# Designing a minibinder for L-serine deaminase

The target is L-serine deaminase from Bacillota.

Target sequence: MKKYGAFDILGPIMIGPSSSHTAGAARLGKVARCIAGNNFNRVEFYLHGSFAHTYKGHGTDKALVAGVLGMEPHDERLRNSIELAEKKGLKVDFKTIELENSHPNTAKMVFYKDNMKLIDVVGSSIGGGSIKITSVDGYEVDLTGDYPAIIIRQYDRKGVISNVTKVLAQNNINIASMSVNRNNKGKEAFTILQCDSNIPENLVKEIAQLENIISVRAVNPVSE

Starting binder: SIKALVLLRKKTGKRYFMYIDYDKEKGIVKRIEVKNPGGKTLFSFRNNSDDDDDGDYIFEDILVFLGFDEDERDDVLRFLRRLLRR

Predicted complex (target, then binder):
């Protein structure tokens, strides 16, 4: 018997087999969690474009929450993620937003500890489960989550970048690319280094101890 | 503003293309992008500040990252200063 009929072909995804609204959204949430760290108890989701119009019908809201809880995209608990968030004391809220020049499957995720904003992350699900982070705390970035990355807040001083690269070289970590965003008159910068190997936590701590480093996060790809 | 494309060559023969977007009125570097000959971006810099009197060190940081030695960096930095003073 041939599978002939749009309704039966769609199976679990009745309208369309779009992984961008489920697997991509979950991956997006998980990468945003890695960027924010684990010390948050509230997340506001601002949904743009297609995400804003479809999130309830496609389970995008549940997928985003599952990701910020640390679930893999195929986790069976994904459909219960909002309920699980409540049990863990994580407050979640969904709003809509229009973002200029943004992919239609875009979310801004604002992470809080109580009333203190920790960080905001803007990212997009760009098809096939792939994602791109386009902003962190207003800094323009280009981070896919496919490669290990180090995200640094620093004072914008001579020697800061070179001290970081020395530590990485001493630990045999090759830097594939670097971006630096200077964004205020307090002489601060936001630096992203994409690397060829995973960044161990002890190395993150070593970099965090360097002079003129405000904060350091590692985003290692989800292991397979 | 001044937009320049500079070929950087190491003693080893390795080459890089450096794009520079410089705001002449403010005297600040707005953007730098460094690519290898294959077109891969190796370094990007964006300056969203309206006031920056110390942008010169970003060029040295880039050259260190790309593995230029001290003599090579001195030569390149002198060239870049002349290029951007106008």

All structures here, and all verdicts on whether a mutation strengthens, weakens or preserves binding, are computed rather than measured.

## The binder's fourth strand and first helix

Which binds more strongly, the S44T/D61E variant or the starting design?

Result: the variant, by prediction, so it becomes the parent. On the binder's strand, T44 keeps serine's backbone hydrogen bonds with target M178 and V180. On its helix, D61 only rests against target I161, whereas E61 also hydrogen-bonds to S162 and the backbones of G159 and S162. The longer acid plausibly reaches far enough to cap the start of this target helix, though neither mutation is tested alone.

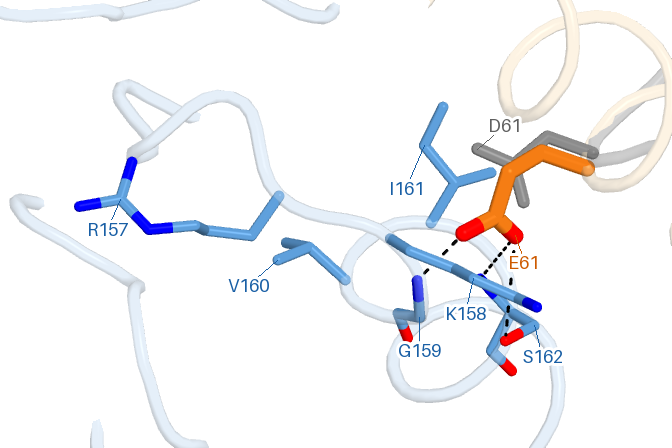
D61E beside target G159, I161 and S162, with the old side chain gray, the new one orange and target residues blue. Each close-up shows one of several predicted models, with close polar atoms joined by dashes; the text follows the consensus of the predictions, so the two can differ.

Does F43V/V64I/F79L help, hurt or make no difference?

Result: it is predicted to help, and becomes the parent. V43 keeps phenylalanine's contact with target M178 but gives up V180. I64 settles against target S162, which valine only grazed, while position 79 stays off the interface. Binder T44 gains a hydrogen bond to target S179, and binder F65 reaches S177, suggesting a closer overall fit.

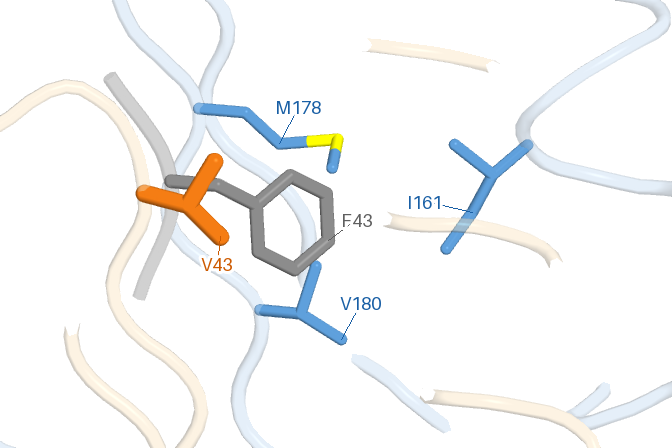
F43V with target I161, M178 and V180.

What does R46M/Y57N/E61Q do to the strength of the complex?

Result: it greatly weakens the modelled complex. M46 keeps the strand pairing but loses arginine's salt bridge to target E140. Y57 lay along target D156, R157 and K158, hydrogen-bonding to the first two; N57 touches only K158. Q61 retains just one of glutamate's hydrogen bonds, and binder E60 loses its salt bridge to target K158.

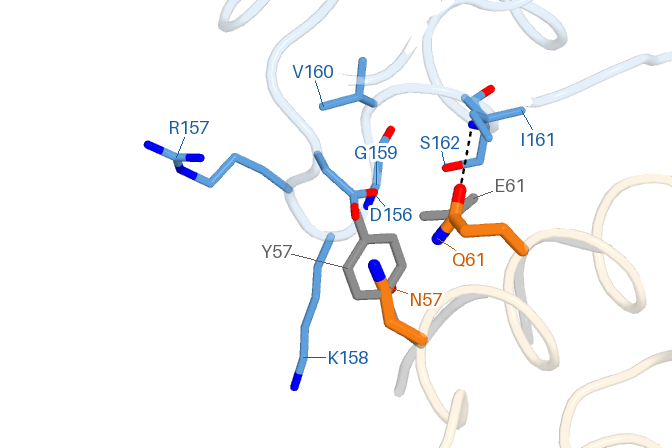
E61Q and Y57N along target D156 through S162.

Is N47Y/Y57E/E61Q a better, worse or equivalent binder?

Result: far worse, in the prediction. No reliable bound arrangement emerges, so the new contacts are unknown. The variant replaces N47, which leans on target R182, and both helix residues that hydrogen-bond to the target's 156–162 stretch.

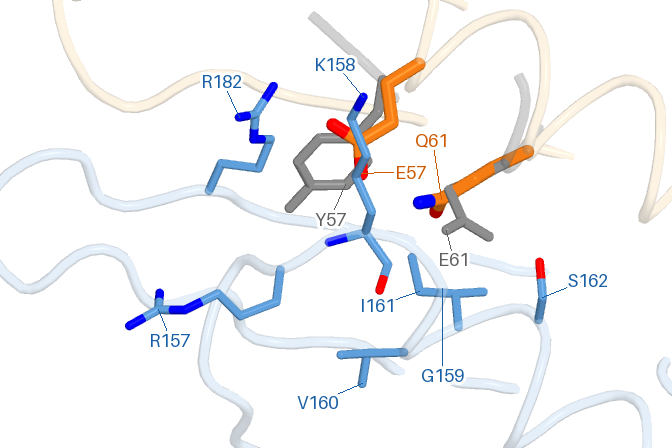
Y57E and E61Q with target R157 through S162 and R182.

## The loop after the strand, and its neighbors

Which ranks higher, K40R/N48Y/V76I/L80I or the parent?

Result: the variant is predicted to bind more strongly and becomes the parent. In the binder's loop, N48 bonded only to target R182. Y48 keeps the backbone pairing and spreads its ring against target Y139, N181, N183 and N184. That added surface is the likeliest explanation, though untested alone: position 40 still only brushes target A176, and 76 and 80 make no lasting target contact.

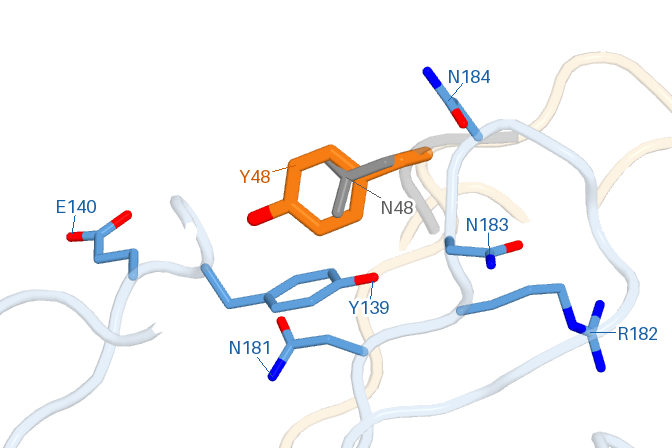
N48Y among target Y139 and N181 through N184.

Is R40M/T44N/N47D/Y57D helpful, harmful or neutral?

Result: very harmful to predicted binding. M40 loses a marginal contact, and N44 drops the hydrogen bond to target S179. D47 and D57 both form salt bridges with target R182, but D57 abandons tyrosine's contacts and puts a negative charge near target D156. The new bridges apparently cannot compensate.

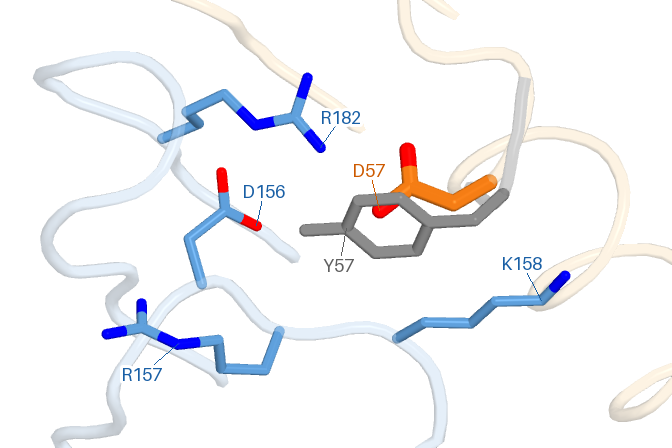
Y57D with target D156, R157, K158 and R182.

How does T44F/N47Y/E61Q affect the complex?

Result: it is expected to weaken it sharply. F44 rests on target S179 instead of hydrogen-bonding to it, and Y47 adds target N184 to its R182 contact. Q61 loses all of glutamate's hydrogen bonds. Binder Y57 and I64 lose contacts too, suggesting that the helix loosens.

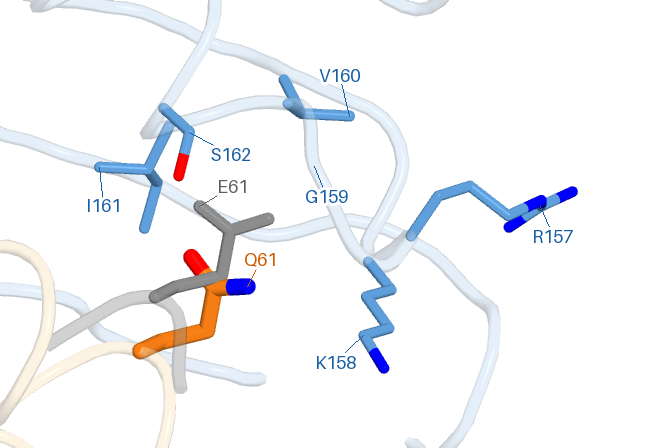
E61Q beside target R157 through S162.

Does L42Y/F45D/Y48W/D51P make a better, worse or equivalent binder?

Result: a far worse one, computationally, with no trustworthy placement on the target. F45D puts a charge where a ring covered target V180 and R182, a plausible cost. But the strand's L42 and the loop's Y48 and D51 change too, so the cause is unresolved.

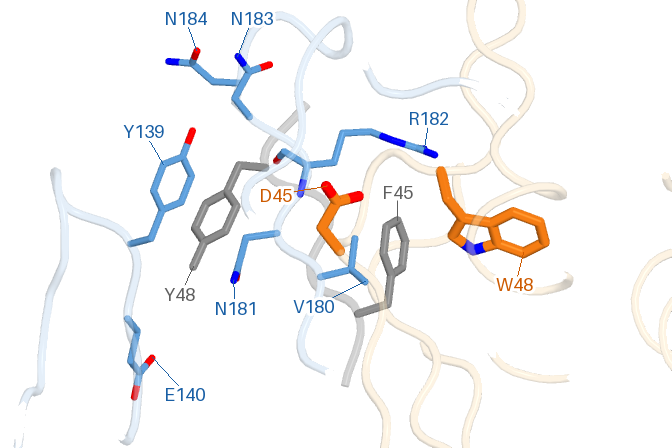
Y48W and F45D, laid onto the parent's pose, with target Y139 and V180 through N184.

## The periphery and the helix face

Which binds more tightly, T12D/G38D/D52E or the parent?

Result: they look equivalent in the model, and the parent stays. None of these loop positions holds a steady target contact in either design. Binder S49 gains target R182 while Y48 loses N184, so that particular tyrosine contact seems dispensable.

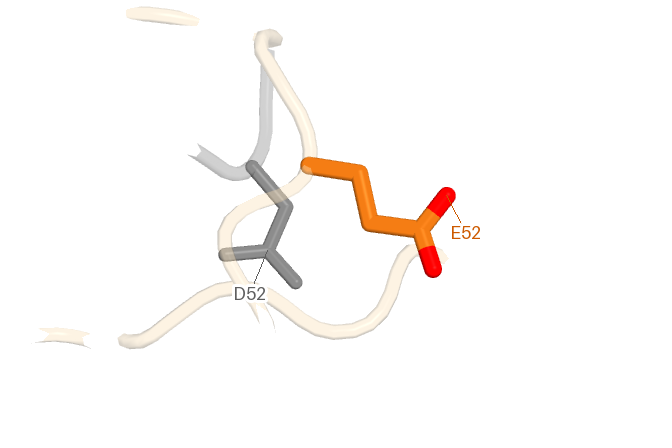
D52E, with no target residue close enough to draw.

Does E33I/R40K/Y57N/R86S help, hurt or leave binding alone?

Result: it hurts predicted binding. Positions 33 and 86 are off the interface, and 40 stays marginal, which points to Y57N. Asparagine touches target K158 and hydrogen-bonds to R182, but loses tyrosine's hold on D156 and R157.

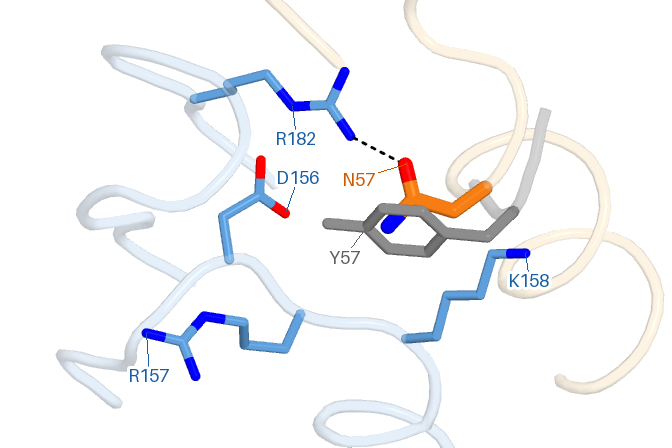
Y57N with target D156, R157, K158 and R182.

What does R46V/Y48F/Y57L/F65Y do to binding strength?

Result: it lowers the computed strength greatly. V46 preserves the backbone pairing, but F48 keeps only target N181 of tyrosine's four packing partners. L57 still lies along target D156 through K158, without hydrogen bonds, and Y65 trades target S177 for T165. Binder T44 and E61 each lose a hydrogen bond as well. The tyrosine hydroxyls at 48 and 57 may matter, but neither is isolated.

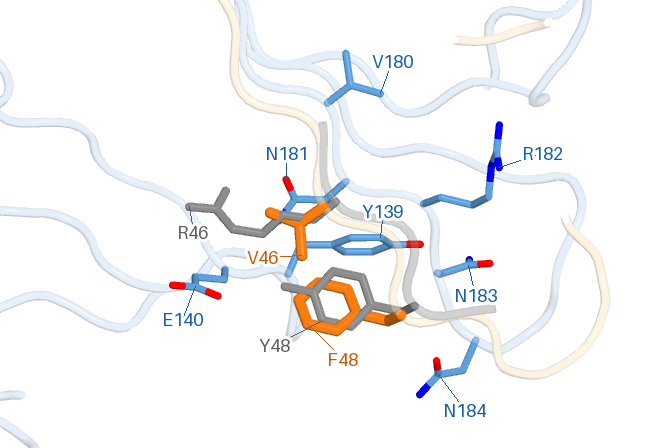
Y48F and R46V with target Y139, E140 and V180 through N184.

Is S49G/E61K better, worse or equivalent?

Result: far worse, by prediction. G49 loses serine's packing against target N184. K61 forms a salt bridge with target D156 but leaves G159, I161 and S162, while binder Y57 loses its bond to the D156 backbone. A positive charge should suit the start of a helix poorly, consistent with the capping idea.

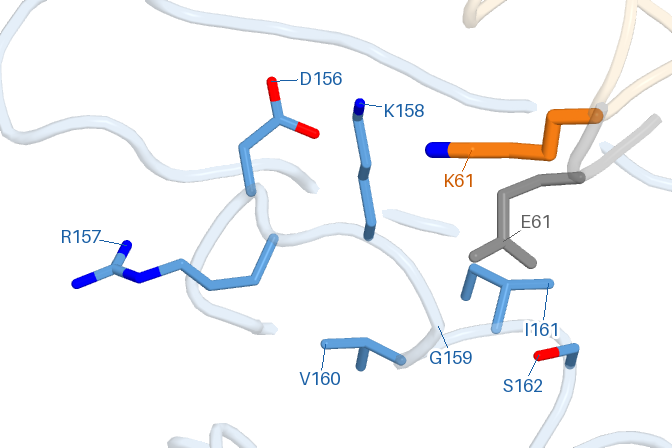
E61K with target D156 through S162.

How does L8I/K11R rank against the parent?

Result: about level in predicted binding, so the parent stays. Both are conservative swaps, in the binder's first strand and a nearby loop, with no steady target contact before or after.

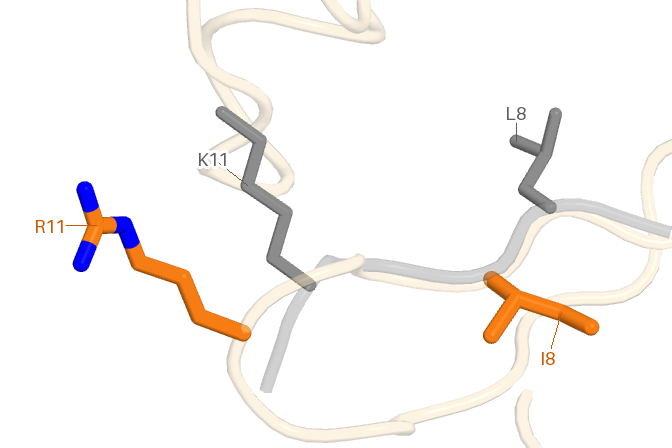
L8I and K11R, with no target residue near enough to show.

Is R46W/Y57F/E61Y/F65I a help, a hindrance or neutral?

Result: a major hindrance to predicted binding, and the binder finds no convincing pose. The variant adds bulk at 46, removes Y57's hydroxyl and E61's carboxylate, and shrinks the side chain that covered target I175, S177 and M178. Their separate costs are unknown.

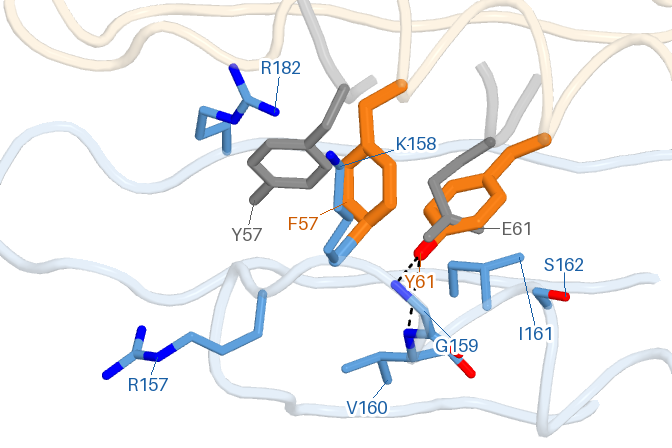
E61Y and Y57F with target R157 through S162 and R182.

What does N47M/Y57W/E60Y/E61Y do to the complex?

Result: it weakens it greatly in the model. M47 still touches target R182, but W57 exchanges the D156 and R157 contacts for R182. Y60 loses the salt bridge to target K158, and Y61 keeps a hydrogen bond to target G159 but none to S162. Larger rings apparently cannot replace this polar network.

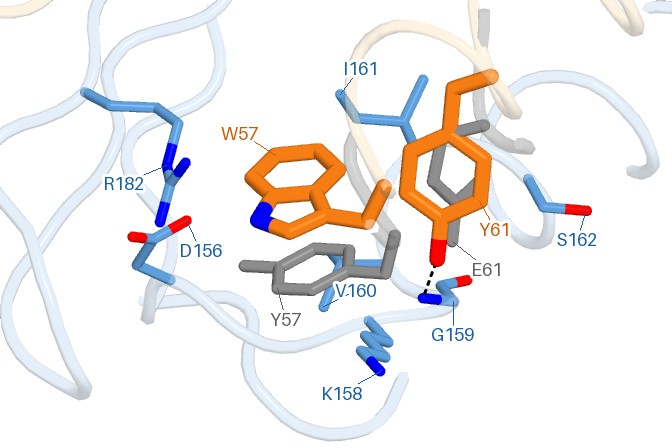
E61Y and Y57W with target D156, K158 through S162 and R182.

## The whole interface

The best design carries S44T, D61E, F43V, V64I, F79L, K40R, N48Y, V76I and L80I. It is predicted to bind far better than the start, with a confidently modelled interface.

Final binder: SIKALVLLRKKTGKRYFMYIDYDKEKGIVKRIEVKNPGGRTLVTFRNYSDDDDDGDYIFEEILIFLGFDEDERDDILRLIRRLLRR

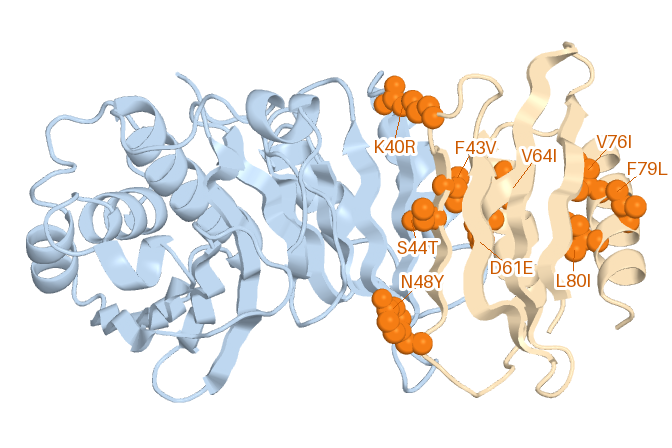
The final complex, target pale blue and binder pale orange, with side chains that differ from the start as orange spheres.

The predictions favor a binder strand, here running from 42 into the loop at 48, that pairs with the backbone of target M178, V180 and R182. Its preferred side chains are valine at 43 against M178, threonine at 44 bonding to S179, and phenylalanine at 45 over V180 and R182. Tyrosine at 48 extends the contact to target Y139, N181 and N183.

On the binder's helix, they favor tyrosine at 57 to pack and hydrogen-bond along target D156 through K158, and glutamate at 61 to bond with G159 and S162. E60 pairs with target K158, I64 rests on S162, and F65 covers I175, S177 and M178.

They disfavor replacing Y57 or E61: every such variant ranks lower, even with new salt bridges, although each also carries other mutations. A charge at 45 is suspect too, and variants that change only peripheral positions bring no predicted gain.